A minibinder and its variants against aminoglycoside phosphotransferase

The starting design is a helical minibinder of 75 residues: SPMAEEYKALLEEVKGVTDEQVLFRIMYRLLWLYREMLRRARSEEEGREAVELVEERKRIVKGVYERFRAARARQ

Its target is an aminoglycoside phosphotransferase from Actinomycetes, possibly a single domain of it: MNSVEEDCFAWALLEAAGSFLDDCANSWLCAKLGAGEAQAVIRDLLAGFASSGVALPTALAASLWSWANGFKGSDEESRIRDIVARVQLVVGDRLTGDADGEIGRPER

Predicted complex (target, then binder):
Amino acid sequence: MNSVEEDCFAWALLEAAGSFLDDCANSWLCAKLGAGEAQAVIRDLLAGFASSGVALPTALAASLWSWANGFKGSDEESRIRDIVARVQLVVGDRLTGDADGEIGRPER
Amino acid sequence: SPMAEEYKALLEEVKGVTDEQVLFRIMYRLLWLYREMLRRARSEEEGREAVELVEERKRIVKGVYERFRAARARQ
Repeated sequence: MNSVEEDCFAWALLEAAGSFLDDCANSWLCAKLGAGEAQAVIRDLLAGFASSGVALPTALAASLWSWANGFKGSDEESRIRDIVARVQLVVGDRLTGDADGEIGRPER
Repeated sequence: SPMAEEYKALLEEVKGVTDEQVLFRIMYRLLWLYREMLRRARSEEEGREAVELVEERKRIVKGVYERFRAARARQ
């Protein structure tokens, strides 16, 4: 993921995080993103989605995978994979809720 | 372009800002303008112009952001 794509992903995550960020936290992350710290902002926001239980919009799933793949081979790969695994997606796209010929996935 | 001109004007305004609420308002507007300029870009050249403005933003805002963080650390 290049730096333009990373900035756009961080911004989209920040918009989606409105249900669990108060205005002050949102504003400081916005300033941190403006300062060029997109990776740190993304990590902070994904941890927030994971801890709050607020589901990530499915429109962001491809960007999340693209961002996480950028850590393959790094010391952070397993940590990033663990964070991503704990983030929930909006029901009806990536989750299964019945046994009608499709086995439910572990919640992430 | 009008959006690029507003963006540059906000970059100048942010250099001297001392109020957190003004900082936050400027940052929200800068990031919104960037996304809008990328969305409206009709050519690789227009996209490159928006990216150059973002790189300038990062350089300027890094110093401003660090100044505000240092002030908060003093409590």

The binder lays its second and third helices across a mostly helical site. From helix 2, Tyr28, Leu31 and Arg35 gather around target Trp11, while Glu20 and Phe24 meet target Trp28. From helix 3, Val61 and Tyr65 cover the target helix running from Trp28 to Ala35, and Lys58 forms a salt bridge with target Asp7.

All structures and binding effects described here are computed predictions, not measurements. Each mutant is made from the working design, meaning the best so far, and is compared with it. Residues belong to the binder unless marked as the target's.

1. Q: Tyr65, in helix 3, lies against target Trp28, Ala31, Lys32 and Ala35. Might the Y65Q mutant be expected to bind more poorly?
A: Yes, far poorer binding is expected, and the starting design stays. The mutant cannot be placed reliably on the target. Flexible, polar glutamine probably cannot replace a ring on this largely nonpolar patch.

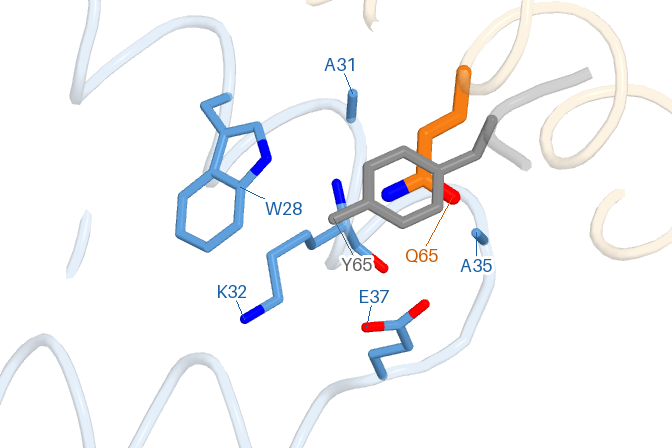
Y65Q is shown with the old side chain gray, the new one orange, and target Trp28, Ala31, Lys32, Ala35 and Glu37 blue. The close-ups each come from a single predicted structure, whose polar contacts are dashed; only those that persist from model to model count as bonds in the text.

2. Q: Arg57, in helix 3, touches target Gly34 and hydrogen-bonds to its backbone. In short, what is the expected effect of R57H?
A: It is expected to have essentially no effect, and Arg57 stays. Histidine makes no lasting target contact, while Lys62 now meets target Ala35. The hydrogen bond appears dispensable.

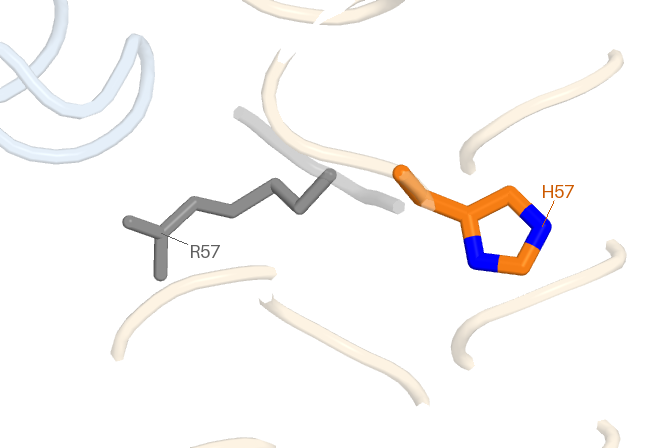
R57H is shown with the old binder laid onto the new pose and no target residue near enough to draw.

3. Q: Glu20, in helix 2, rests against target Trp28. After E20R, does the binder bind more or less avidly?
A: Apparently neither; predicted binding looks unchanged, and Glu20 stays. Arginine meets the same tryptophan, and Phe24 gains contact with target Ala31. The sign of the charge seems to matter little here.

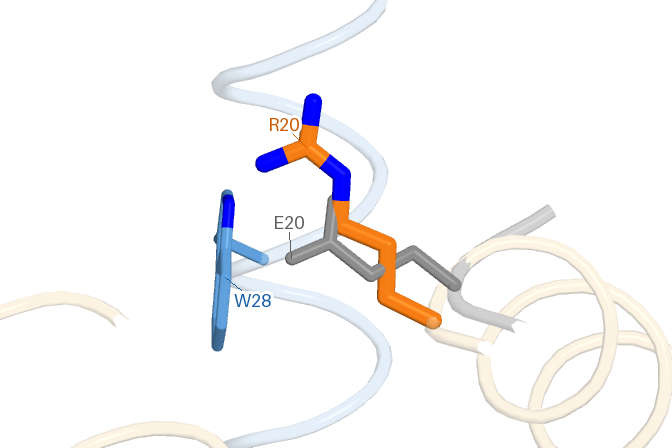
E20R is shown beside target Trp28.

4. Q: Would Y65W, enlarging the ring that covers target Trp28, Ala31, Lys32 and Ala35, tighten or loosen the grip?
A: Loosen it, by prediction, so Tyr65 stays. Tryptophan keeps those contacts and adds a hydrogen bond to target Glu37, but Glu20 leaves target Trp28 and Val51 leaves target Val4. The bulkier ring may shift how the whole binder sits.

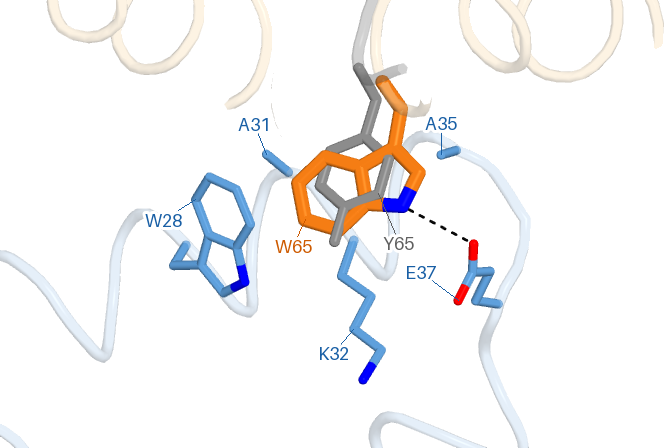
Y65W is shown among target Trp28, Ala31, Lys32, Ala35 and Glu37.

5. Q: Tyr65 and Arg72, both in helix 3, share contact with target Trp28. Might Y65Q together with R72L be expected to bind more poorly?
A: Yes, much poorer binding is expected, and neither change is kept. As with Y65Q alone, no dependable bound arrangement emerges, suggesting that leucine at 72 cannot make up for the missing ring.

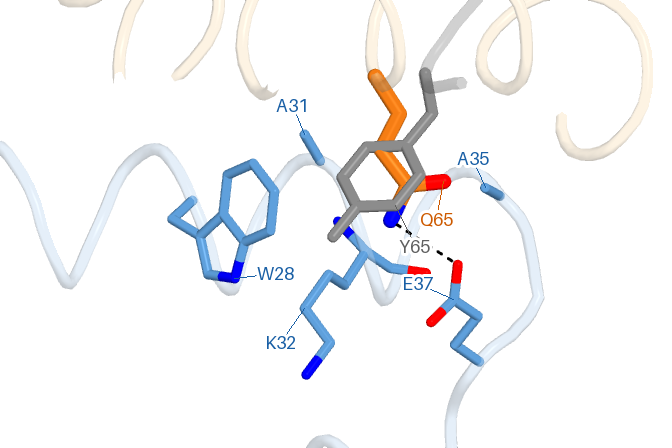
The Y65Q change of this pair is shown with target Trp28, Ala31, Lys32, Ala35 and Glu37.

6. Q: Y65V puts a small, branched side chain where tyrosine spans target Trp28 to Ala35. What is the expected effect?
A: It is expected to diminish binding, and is set aside. Valine reaches target Trp28 and Ala31 but not Lys32 or Ala35, and Met27 loses target Ala31. Nonpolar character probably preserves part of the fit, while tyrosine's size seems to suit it better than valine's or tryptophan's.

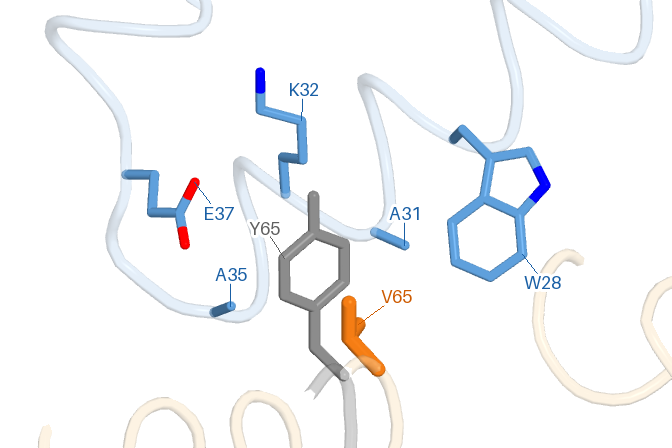
Y65V is shown facing target Trp28, Ala31, Lys32, Ala35 and Glu37.

7. Q: Met27, in helix 2, touches target Ala31; Gly47, in helix 3, has no regular target partner. After M27V and G47Y, is binding more or less avid?
A: Far more avid, the prediction suggests, and both changes enter the working design. Val27 still meets target Ala31, now joined by Phe24. Tyr47 only grazes target Val4, which Val51 loses. Compact valine may let helix 2 settle closer, or replacing glycine may steady helix 3, but neither change can be credited alone.

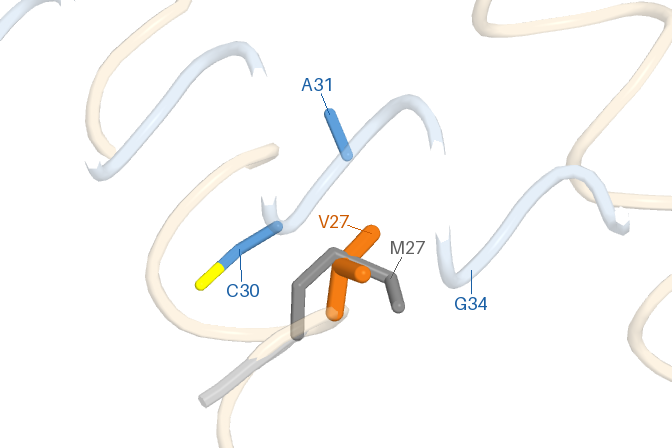
M27V is shown with target Cys30, Ala31 and Gly34.

8. Q: Val54, in helix 3, just brushes target Asp7. Would V54S tighten or loosen the grip?
A: Tighten it, as modelled, and Ser54 joins the working design. Serine's contact with target Asp7 is also marginal, while Leu31 gains target Gly34. A polar side chain is plausibly a better neighbour for a carboxylate, which is costly to shield from water.

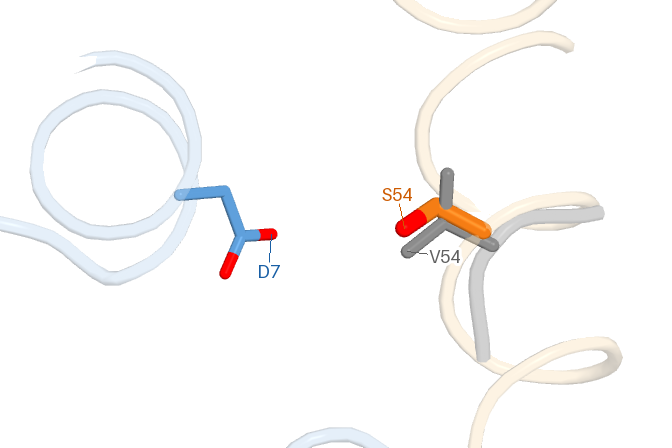
V54S is shown beside target Asp7.

9. Q: Lys58, in helix 3, forms a salt bridge with target Asp7 and lies along target Ala35 and Gly36. Might K58S be expected to bind more poorly?
A: No; predicted binding is similar, and Lys58 stays. Serine only skims target Gly34, Ala35 and Gly36. Tyr34 now hydrogen-bonds to target Asp7 and Lys62 meets target Ala35, which may compensate.

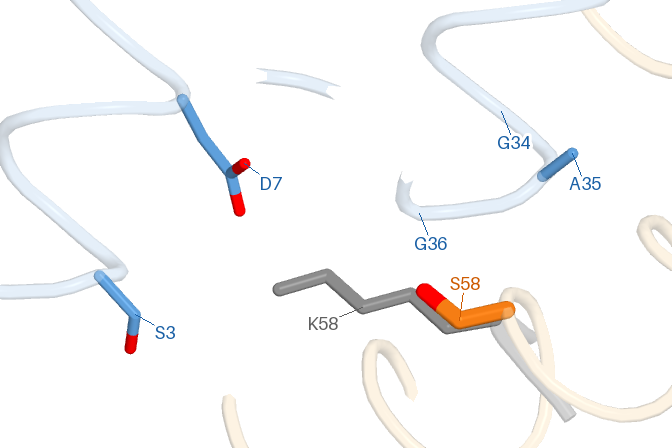
K58S is shown with target Ser3, Asp7, Gly34, Ala35 and Gly36.

10. Q: Val17 sits in a loop without lasting target contact, and Ser54 grazes target Asp7. Briefly, what should V17I with S54V do?
A: The pair is expected to diminish binding, and is dropped. Ile17 stays off the target and Val54 brushes target Asp7. Leu31 loses target Gly34, although Arg35 gains a salt bridge to target Glu15 and Lys62 reaches target Ala35. S54V is the likelier cause, since it reverses mutant 8.

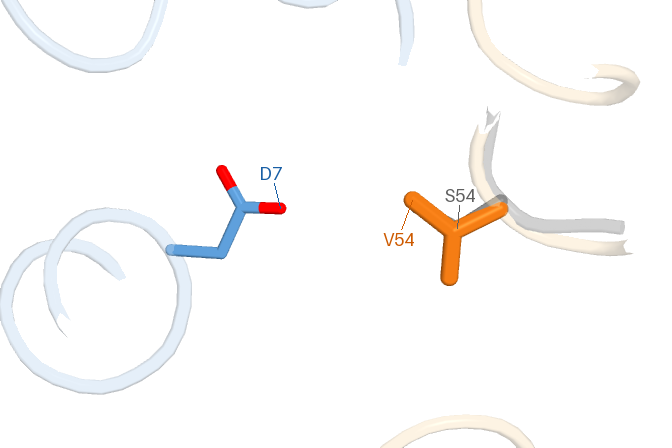
S54V is shown next to target Asp7.

11. Q: Tyr34, in helix 2, leans on target Asp7. After Y34R, does the binder bind more or less avidly?
A: Apparently neither; computed binding is about the same, so Tyr34 stays. Arginine adds a salt bridge to target Asp7 and a hydrogen bond to the backbone of target Val4. However, Glu55 comes close to that aspartate, and their repulsion may offset the gain.

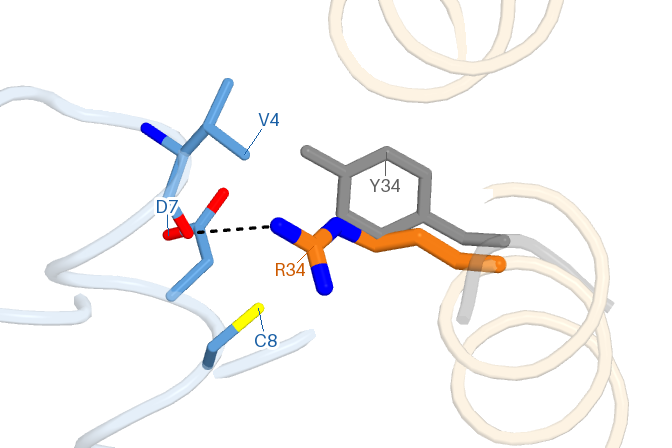
Y34R is shown with target Val4, Asp7 and Cys8.

12. Q: Neither Tyr7, in helix 1, nor Glu52, in helix 3, keeps contact with the target. Would Y7F with E52R tighten or loosen the grip?
A: Neither, the prediction says, and the working design stands. Both new side chains also stay out of the interface, which probably explains the tolerance despite small contact shifts elsewhere.

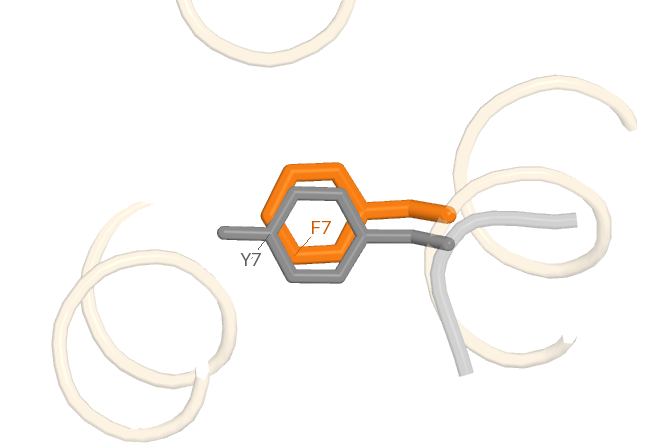
Y7F is shown with no target residue close enough to draw.

13. Q: In helix 2, Phe24 covers target Ser27, Trp28 and Ala31, and Leu31 nestles among target Trp11, Cys30, Leu33 and Gly34. Might F24V with L31Y be expected to bind more poorly?
A: Yes, poorer binding is expected, and neither is kept. Val24 meets target Ser27 and Cys30 but misses target Trp28. Tyr31 retains only target Trp11, which Arg35 loses. New hydrogen bonds from Tyr28 and Arg57 seemingly cannot repay the lost nonpolar fit, though either change could be responsible.

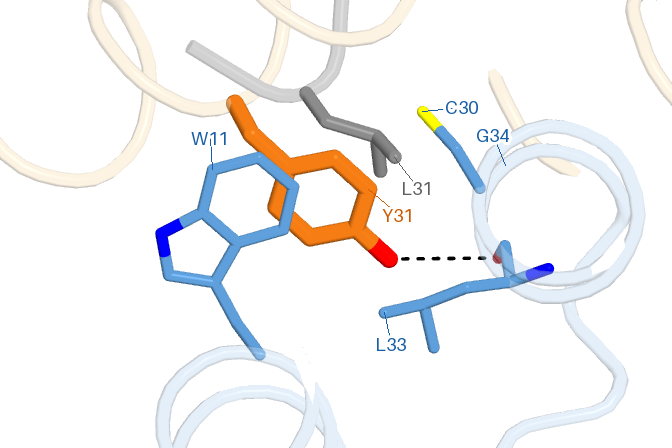
L31Y is shown among target Trp11, Cys30, Leu33 and Gly34.

14. Q: L31M replaces the leucine amid target Trp11, Cys30, Leu33 and Gly34. What is its expected effect on binding?
A: It is expected to have little or none, and Leu31 stays. Methionine keeps these partners except target Cys30, and Tyr34 gains a hydrogen bond to target Asp7. A flexible nonpolar chain of similar size appears to serve equally well.

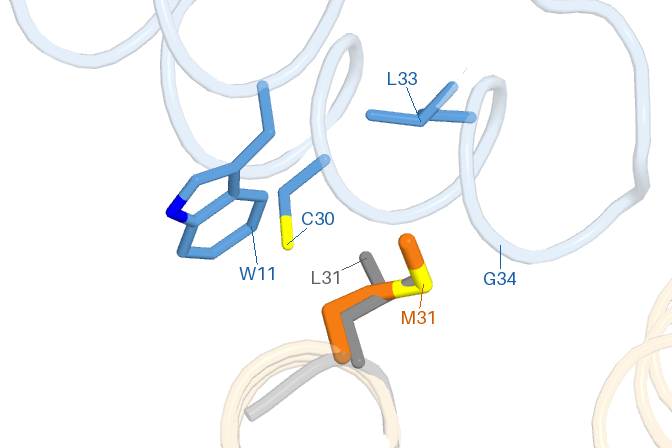
L31M is shown with target Trp11, Cys30, Leu33 and Gly34.

15. Q: Ser54 lies just within reach of target Asp7. After S54N, is binding more or less avid?
A: Neither, it seems; modelled binding holds level, and Ser54 stays. Asparagine hydrogen-bonds to target Asp7, but Glu55 also brings its negative charge near that residue. With serine and asparagine alike and valine behind, polarity may matter more than a particular bond.

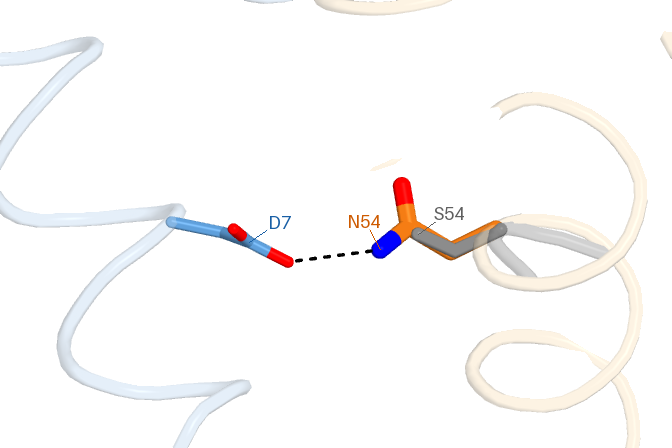
S54N is shown by target Asp7, with the old binder laid onto the new pose.

16. Q: Arg35, in helix 2, rests on target Trp11. Would R35H tighten or loosen the grip?
A: It is predicted to tighten it, and His35 enters the working design. Histidine touches target Asp7 and Cys8 as well as Trp11. Val51 regains target Val4, while Lys58 loses target Ala35. A shorter polar side chain may fit against this target helix more easily than long, charged arginine.

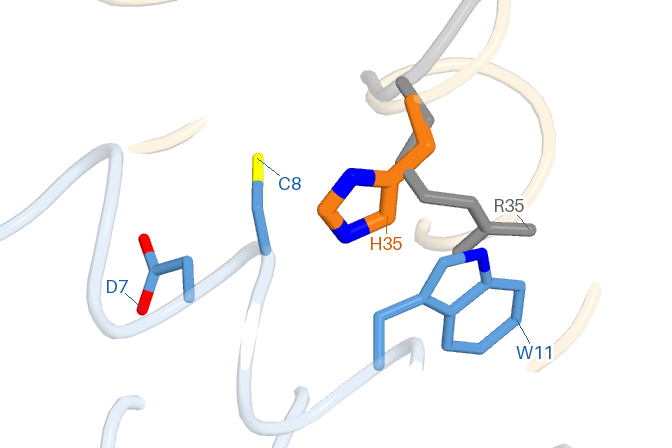
R35H is shown with target Asp7, Cys8 and Trp11.

17. Q: Lys62, in helix 3, now forms a salt bridge with target Glu37. Might K62V be expected to bind more poorly?
A: No; similar binding is expected, and Lys62 stays. Valine only brushes target Ala35. The salt bridge goes, but Glu66 also ceases to sit near the like charge of target Glu37, so the effects may cancel.

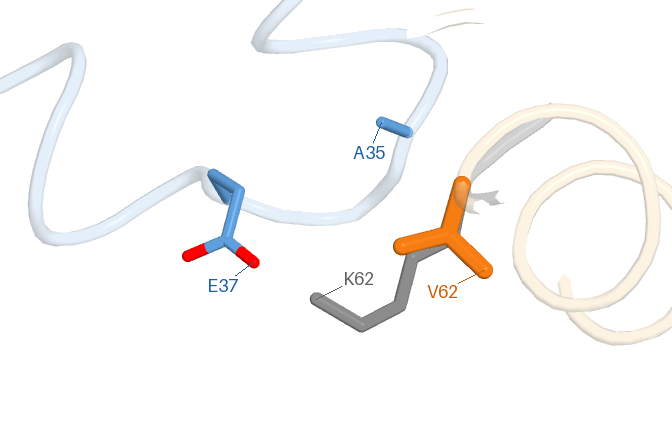
K62V is shown beside target Ala35 and Glu37.

18. Q: His35 contacts target Asp7, Cys8 and Trp11, and Arg57 hydrogen-bonds to the backbone of target Gly34. In brief, what is expected of H35N with R57T?
A: The pair is expected to have no clear effect, and is not adopted. Asn35 keeps only target Trp11, Thr57 scarcely reaches target Gly34, and Leu31 loses that glycine. Glu66 moving away from target Glu37 may offset this. Alternatively, a short polar residue at 35 may be enough, though the paired changes leave that uncertain.

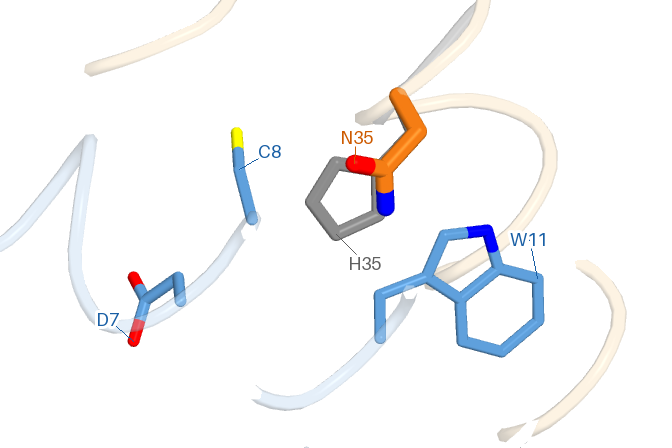
H35N is shown facing target Asp7, Cys8 and Trp11.

19. Q: Glu55, in helix 3, makes glancing contact with target Ser3. Would E55H tighten or loosen the grip?
A: Likely neither, as computed, and Glu55 stays. Histidine has no lasting target contact, while Tyr34 engages target Asp7 and Lys58 regains target Ala35. Position 55 seems too peripheral to matter much in this design.

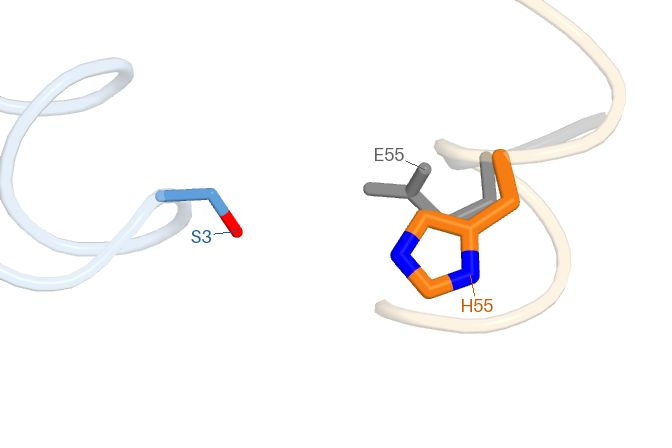
E55H is shown near target Ser3.

The best design overall is mutant 16, which carries M27V, R35H, G47Y and V54S. It is predicted to bind far better than the start, with a confidently modelled interface.

Its sequence is: SPMAEEYKALLEEVKGVTDEQVLFRIVYRLLWLYHEMLRRARSEEEYREAVELSEERKRIVKGVYERFRAARARQ

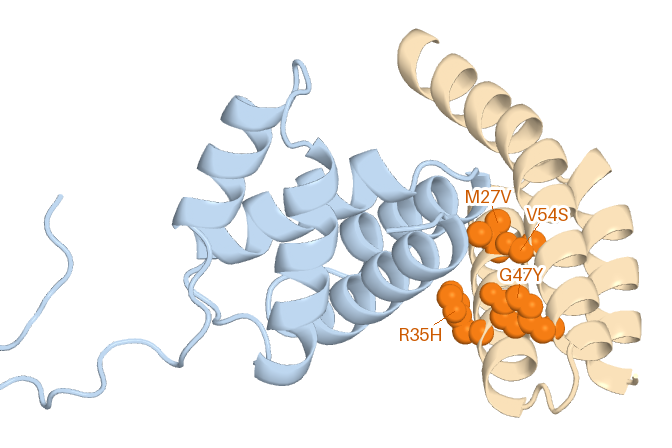
The whole final complex is shown with the target pale blue, the binder pale orange, and side chains that differ from the start as orange spheres.

The predictions favor a binder that covers target Trp11, Trp28 and the helical stretch from Cys30 to Ala35 with well-sized, largely nonpolar side chains. The clearest preference is for tyrosine at binder position 65, where tryptophan and valine fare worse and glutamine far worse. Position 31 suits leucine or methionine, alongside phenylalanine at 24. Valine at 27 and tyrosine at 47 are strongly favored as a pair. Near target Asp7, compact polar residues are preferred: serine or asparagine at 54, and histidine over arginine at 35.

The predictions argue against replacing Tyr65, putting valine at 54, or combining F24V with L31Y. They tolerate the changes tried at 20, 34, 55, 57, 58 and 62, where gaining or losing a salt bridge or hydrogen bond makes little difference. On this target they favor a close fit at the centre over extra polar bonds around the edge.